The target was the bacterial mRNA interferase RelE/StbE.

Target sequence: MPFEILYHPDVKLYDLQNIDKKTREKIKNVIEKRLRVAPQHYGKPLRKTLKGYWKLRVGDYRVVFKISGDEIWILGIIHRKDVY

Starting nanobody, numbered sequentially along the chain: QVQLQESGGGLVQAGGSLRLSCAASGSISSINAMGWYRQAPGKEREFVAGITRDGDTDYADSVKGRFTISRDNAKNTVYLQMNSLKPEDTAVYYCAVQGRRFPDVPVFDEDLFQYWGQGTQVTVSS

In silico complex, binder last:
């Protein structure tokens, strides 16, 4: 029943470079806690997306992921600053 | 890393035209897509138009045929030509930039844009 969480190499190469260790651990914990068991409950579909592409909000970050069978591919971890 | 400066907003009568500009500066070599969003008082911010580095465009249904997005890659500037303006187009218009490519992922979802301008007011009077 739990999904296998896989991280696309670009996440480590590009996204994590600017995120401190404490914040990376927080984001990883939310991914493991929520997406492993209920990705469609916690995630929202990306706008105008092909089926299977999703986003998860973690504080000021957005985790972009794809659901493929029993696997979840983490495709991006994007820092966003909310605008008024 | 990327700074955005919008210009071109203002007051215009219904049926009129405005051209918005947004210039990007800073770490601009990684810009994948640029776009425009708008927020009217009491409403959620909504997508207006977007353009990718490769020139692919998309528009909200409410502006198709009236608005045209374009970009000048040499100047790292995106433009929004707004024709046949209606009072319903009144909003603060925000420039947005996506600084990271996501292969095979739709690029115009609001949460995929990392950099946002301060906004420029467009007011369309009847």
């Amino acid at each position: 029943m739990p999904f296998e969480i896989l991280y696309h190499p670009d996440v480590k190469l590009y996204d994590l470079q600017n995120i401190d260790k404490k914040t990376r651990e927080k984001i990883k914990n939310v991914i493991e806690k929520r997406l492993r068991v209920a990705p469609q409950h916690y995630g929202k579909p990306l706008r105008k997306t092909l089926k299977g592409y999703w986003k998860l909000r973690v504080g000021d970050y957005r985790v972009v992921f794809k659901i493929s069978g029993d696997e979840i591919w983490i495709l991006g971890i994007i820092h966003r600053k909310d605008v008024y | 890393q990327v700074q955005l400066q919008e210009s071109g907003g203002g007051l215009v009568q219904a049926g009129g035209s405005l051209r918005l500009s947004c210039a990007a500066s800073g770490s601009i070599s990684s810009i994948n897509a640029m776009g425009w969003y708008r927020q009217a008082p009491g409403k959620e911010r909504e997508f207006v138009a977007g353009i990718t580095r490769d020139g692919d465009t998309d528009y909200a249904d409410s502006v198709k045929g009236r608005f045209t997005i374009s970009r000048d890659n040499a100047k790292n500037t995106v433009y929004l030509q707004m024709n046949s303006l209606k009072p319903e187009d009144t909003a603060v218009y925000y420039c947005a930039v996506q600084g990271r490519r996501f292969p095979d992922v739709p690029v115009f979802d609001e949460d995929l844009f990392q950099y946002w301008g301060q906004g420029t007011q467009v007011t369309v009077s009847s």

All structures and binding outcomes described here were predicted by computation, and none came from an assay.

## Mutant 1

P106M+D109S was predicted to be indistinguishable from the parent, the starting nanobody. In CDR3, Met106 lost proline's packing on target Lys48 and Thr49. Ser109 kept the hydrogen bond to the target's Arg47 backbone but gave up aspartate's packing and its salt bridge to Lys55. New packing by binder Asp111 and Leu112 may have compensated.

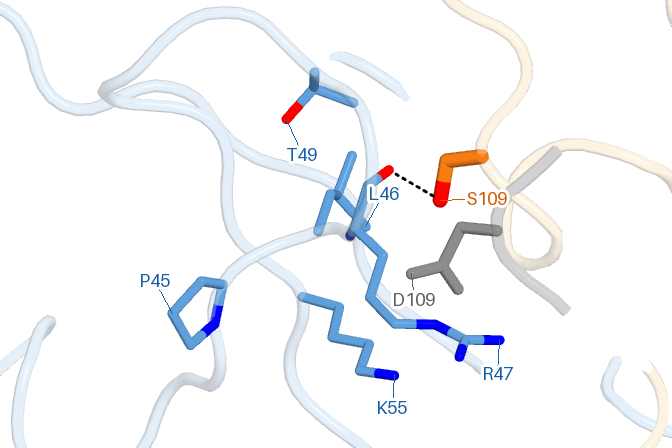
D109S beside target Leu46, Arg47 and Lys55, with the old side chain gray, the new one orange and target residues blue. The close-ups each come from a single predicted structure, whose polar contacts are dashed; the discussion ignores those that don't recur across predictions.

## Mutant 2

With Y59K+V105Y, modelled binding ended up about as good as before. CDR2 position 59 had only grazed target Lys48. In CDR3, Tyr105 lost valine's packing on target Tyr53 and Val64, and the contacts did not explain why this was tolerated.

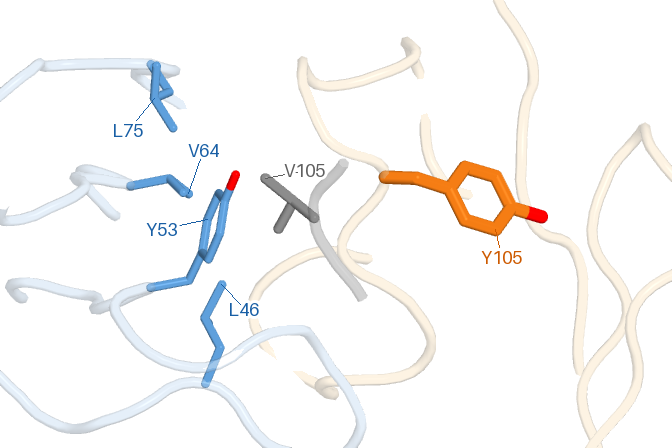
V105Y near target Leu46, Tyr53, Val64 and Leu75.

## Mutant 3

For D58W+D104E+P106D, predicted affinity stayed level. Trp58 in CDR2 forfeited the salt bridge to target Lys48, and Asp106 made only marginal contact. The longer Glu104 packed on target Tyr53 and formed a salt bridge with Lys66, possibly offsetting those losses.

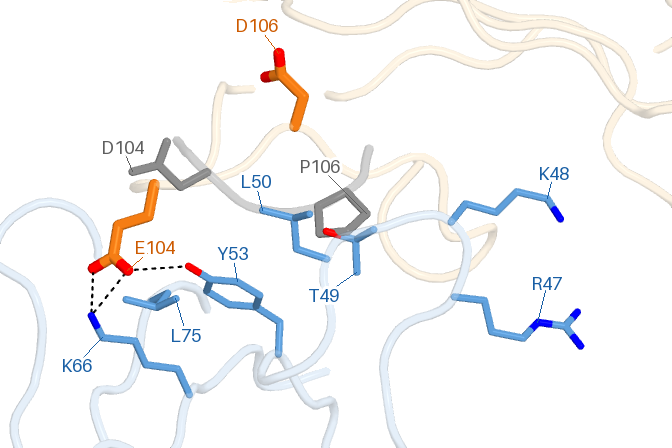
P106D and D104E near target Lys48, Thr49, Tyr53 and Lys66.

## Mutant 4

Y59F+F102Y+V105F was expected to bind much like the parent. Phe105 extended valine's hydrophobic contacts to target Leu46 and Leu75. However, Tyr102 in CDR3 retained target Ile78 while losing Gly76, and binder Pro106 and Asp109 each lost some packing. Phe59 made no stable contact.

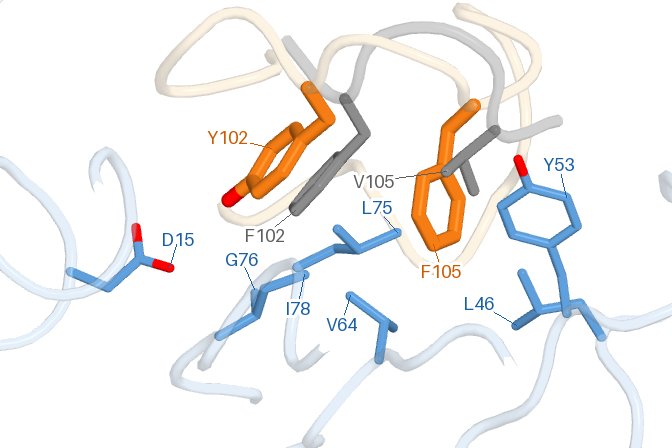
V105F and F102Y among target Leu46, Tyr53, Val64, Leu75 and Ile78.

## Mutant 5

Y59H+R100P+P106Y left the binder with weaker predicted binding and no reliable pose. In the parent, CDR3 Arg100 paired with target Asp15 and hydrogen-bonded to the Leu75 backbone. Proline could do neither and may have distorted the loop, although the other mutations could also have contributed.

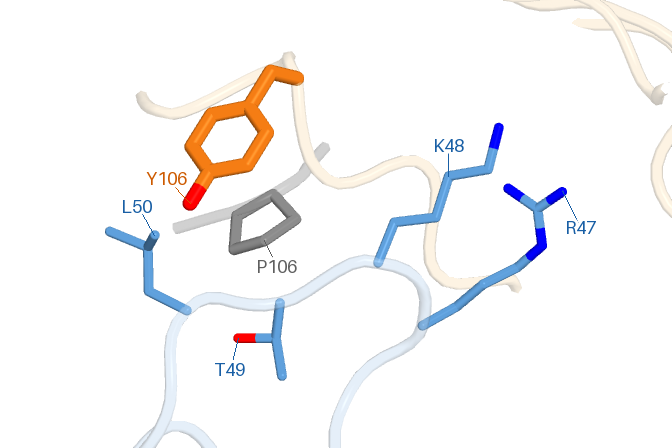
P106Y laid onto the parent's pose near target Lys48 and Thr49.

## Mutant 6

For D109S+D111N+F113Y, computed affinity fell, and the binder could not be placed with confidence. CDR3 Asp111 had formed salt bridges with target Lys55, Arg62 and Arg80, whereas Phe113 had only brushed Arg80. Since D109S was tolerated in mutant 1, neutralizing both aspartates was a plausible cause.

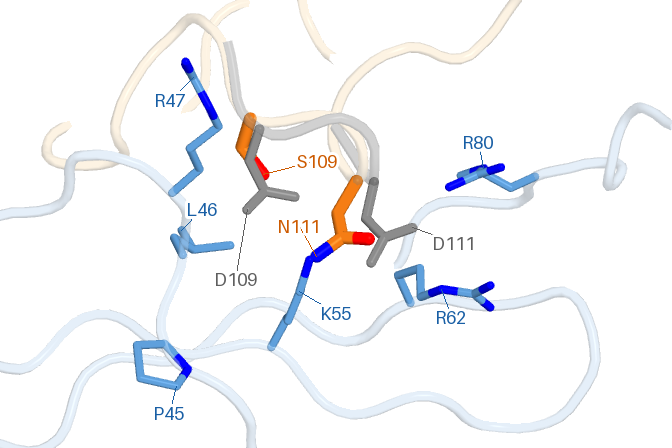
D111N and D109S laid onto the parent's pose near target Lys55, Arg62 and Arg80.

## Mutant 7

D58W+D109Y+E110T was predicted to bind more loosely than the parent, and its pose was uncertain. It removed acidic side chains that had faced target Lys48, Lys55 and, marginally, Arg80. Tyrosine may also have been too bulky for Asp109's place against the target's Leu46–Arg47 loop.

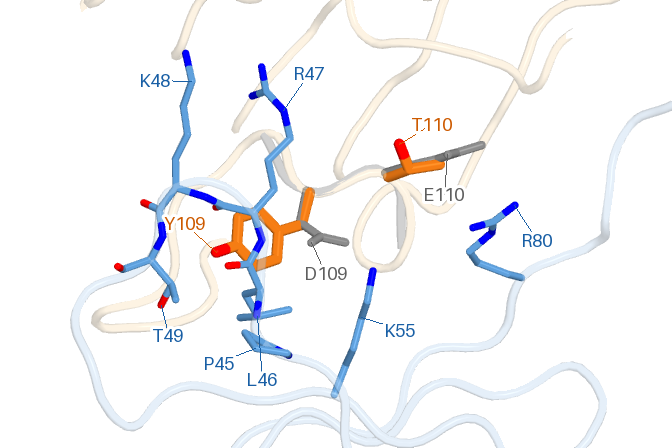
D109Y and E110T laid onto the parent's pose near target Arg47, Lys55 and Arg80.

## Mutant 8

With D58P+R100E+D109K, modelled binding ended up worse, without a dependable pose. On the parent's geometry, Glu100 would have faced target Asp15 and Lys109 would have faced target Lys55, suggesting repulsion in place of attraction. Pro58 could not pair with target Lys48.

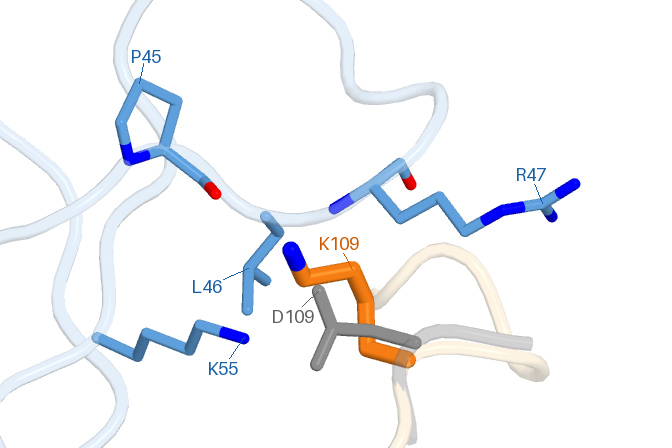
D109K laid onto the parent's pose near target Leu46, Arg47 and Lys55.

## Mutant 9

For D109Q+D111W, predicted affinity held steady. Gln109 preserved the hydrogen bond to the target's Arg47 backbone. Trp111 replaced aspartate's salt bridges with packing on target Leu46, Lys55, Leu56 and Arg62. A broad ring can lie against lysine and arginine side chains, which may have made up for the lost charge.

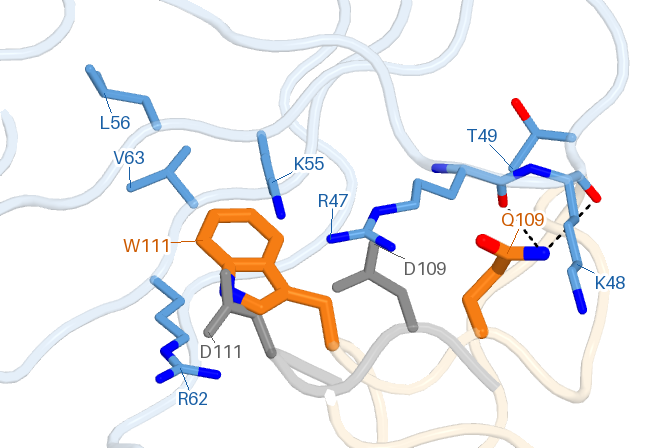
D111W and D109Q near target Arg47, Lys55, Leu56 and Arg62.

## Mutant 10

D58H+P106V+D111N was expected to bind less tightly than the parent and gave no trustworthy pose. Other substitutions at binder positions 58 and 106 had been tolerated, so suspicion fell on Asn111, as in mutant 6. It offered target Lys55 and Arg62 neither aspartate's charge nor tryptophan's surface, but was never tested alone.

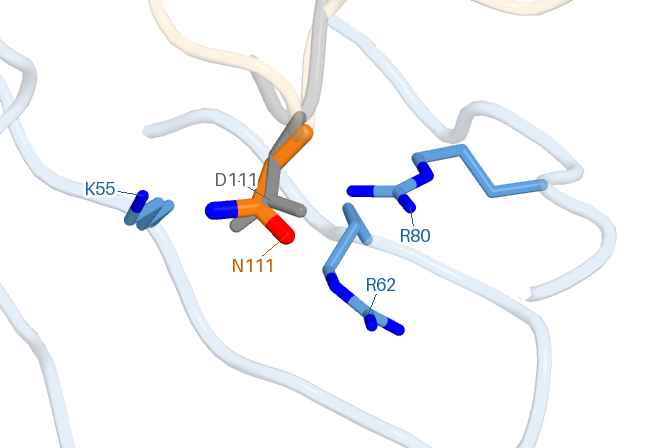
D111N laid onto the parent's pose near target Lys55, Arg62 and Arg80.

## Mutant 11

F108D+D109G left predicted binding weaker and the pose unresolved. CDR3 Phe108 had made no stable target contact, although it may have supported the loop's shape. Gly109 removed the side chain that engaged target Leu46, Arg47 and Lys55, and probably added flexibility.

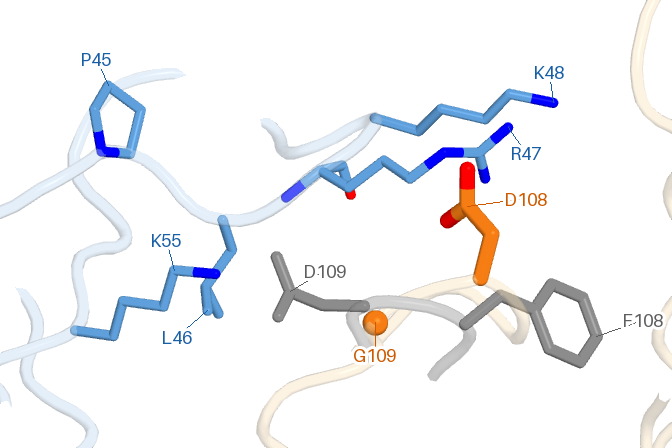
D109G and F108D laid onto the parent's pose near target Leu46, Arg47 and Lys55.

## Mutant 12

For R100Q+F108Q+D111W, computed affinity was about unchanged, although the pose shifted. Gln100 lost arginine's contacts, but binder Arg101 took over the salt bridge to target Asp15, a possible compensation. Trp111 again packed on target Lys55 and Arg62, while Gln108 only grazed Arg47.

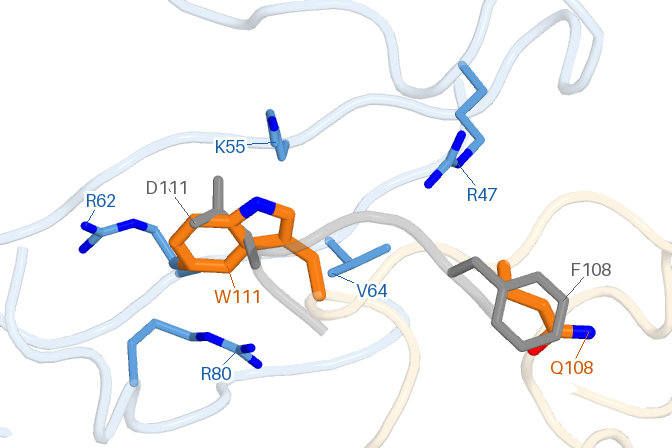
D111W and F108Q near target Arg47, Lys55 and Arg62.

## Mutant 13

D109W+L112Y was predicted to be a looser binder than the parent, with no credible pose. Asp109 had sat against target Leu46, Arg47 and Lys55, and CDR3 Leu112 had lightly touched target Leu46, Val64 and Ile78. Either larger ring could have crowded the interface.

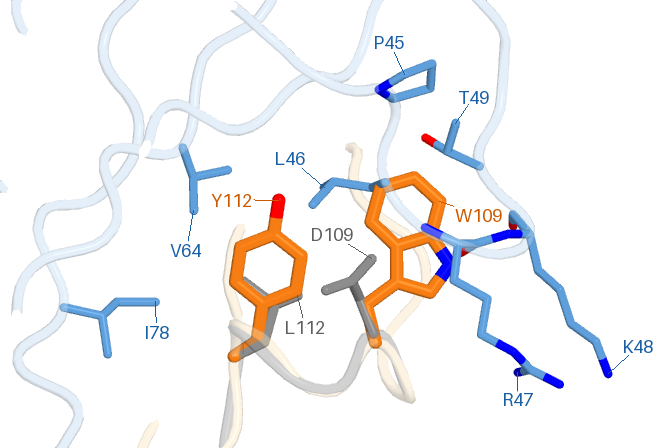
D109W and L112Y laid onto the parent's pose near target Leu46, Arg47, Val64 and Ile78.

## Mutant 14

With D58N+E110Y, the binder was modelled to bind about as well as before. Tyr110 packed on target Arg80, which glutamate had scarcely reached. Against this, Asn58 lost the salt bridge to target Lys48, and binder Pro106 and Asp109 lost packing on the same target loop.

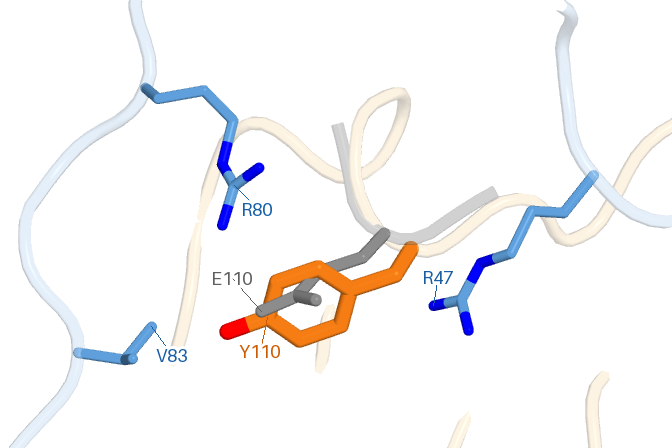
E110Y near target Arg47, Arg80 and Val83.

## Mutant 15

For V107N+E110Y, predicted affinity rose, and this mutant replaced the starting nanobody as the parent. CDR3 Val107 had made no stable contact, whereas Asn107 packed on target Leu46 and hydrogen-bonded to the Arg47 backbone. Tyr110 again packed on target Arg80, and binder Asp58 gained a salt bridge to Arg47, although Pro106 lost its packing. Comparison with mutant 14 suggested a role for Asn107, the retained Asp58, or both.

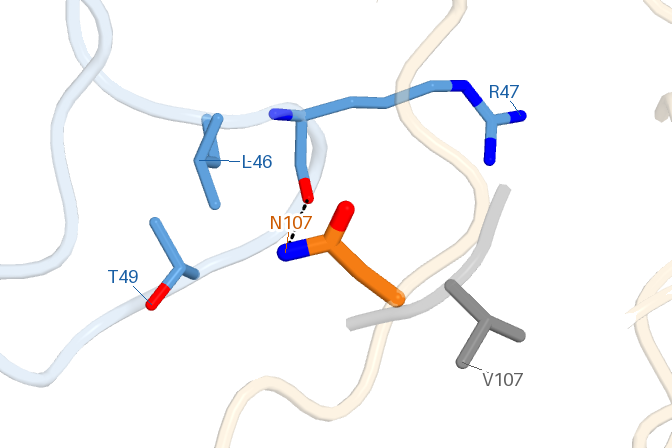
V107N beside target Leu46, Arg47 and Thr49.

## Mutant 16

P103L+D104E+V105E was predicted to bind far more tightly than the parent and was carried forward. CDR3 Pro103 had packed on target His8, whereas Leu103 packed on Leu46 and Tyr53, a surface suited to a hydrophobic side chain. Glu104 kept the backbone hydrogen bond to target Tyr53, and Glu105 still packed on that residue. Binder Arg100, Tyr110 and Leu112 gained contacts with target Asp10, Arg80 and Val64, respectively. The loop may have seated better as a whole, and the added negative charge may have suited the basic surface, but no mutation was isolated.

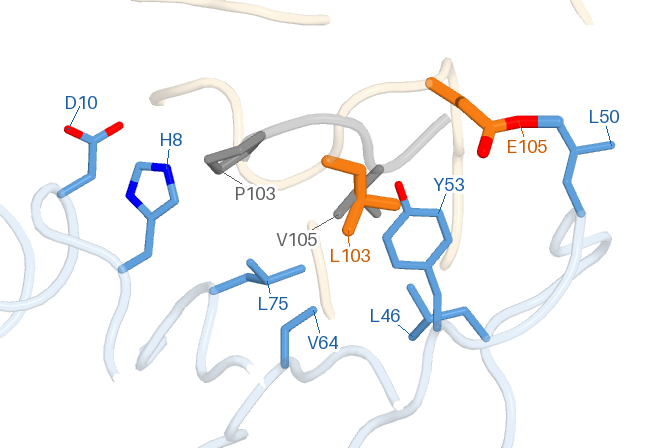
P103L and V105E near target His8, Leu46, Tyr53 and Val64.

## Mutant 17

With E104L+D111Y, modelled binding ended up far worse, and no reliable pose remained. Tyr111 could not maintain the salt bridges to target Lys55, Arg62 and Arg80, and Leu104 removed another negative charge. Because tryptophan had been tolerated at position 111 in the earlier parent, the loss of Asp111's charge was not clearly the whole explanation.

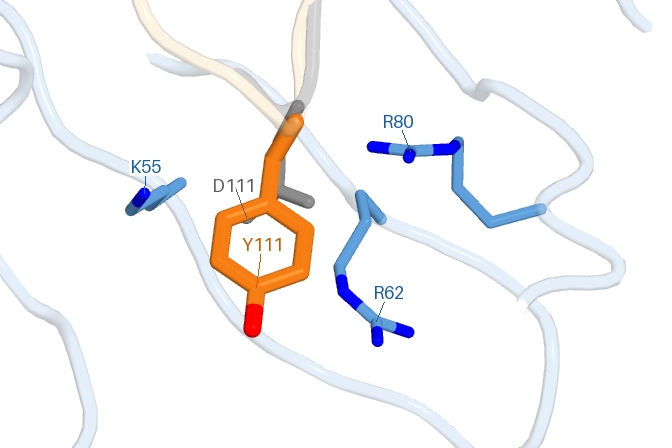
D111Y laid onto the parent's pose near target Lys55, Arg62 and Arg80.

## Final design and target preferences

Mutant 16 was the best design, carrying P103L+D104E+V105E+V107N+E110Y. It was predicted to bind far better than the starting nanobody, with a confidently modelled interface.

Final sequence: QVQLQESGGGLVQAGGSLRLSCAASGSISSINAMGWYRQAPGKEREFVAGITRDGDTDYADSVKGRFTISRDNAKNTVYLQMNSLKPEDTAVYYCAVQGRRFLEEPNFDYDLFQYWGQGTQVTVSS

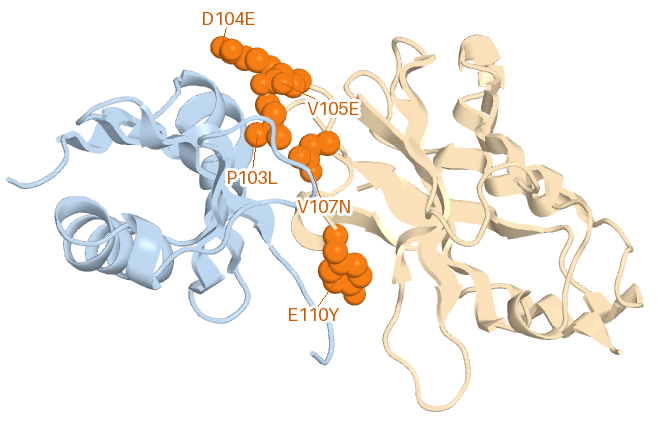
The final complex, with the target pale blue, the binder pale orange and side chains that differ from the start as orange spheres.

The predictions favored a CDR3 that matched the target's basic residues while covering nearby hydrophobic surface. Binder Asp109 and Asp111 supplied negative charge to target Lys55, Arg62 and Arg80, and CDR2 Asp58 did so for Arg47 and Lys48. Polar side chains at binder positions 107 and 109 suited the Arg47 backbone, and an aromatic ring at 110 suited Arg80. Hydrophobic Phe102, Leu103 and Leu112 of the binder covered target Leu46, Tyr53, Val64, Gly76 and Ile78, with Glu104 and Glu105 alongside Tyr53. Target Asp15 called for a basic partner, supplied by Arg100.

The predictions disfavored designs with aromatic residues, glycine or lysine at binder position 109, asparagine or tyrosine at 111, and proline or glutamate at 100, although each came with other mutations. Serine or glutamine at 109 and tryptophan at 111 were tolerated without predicted gain.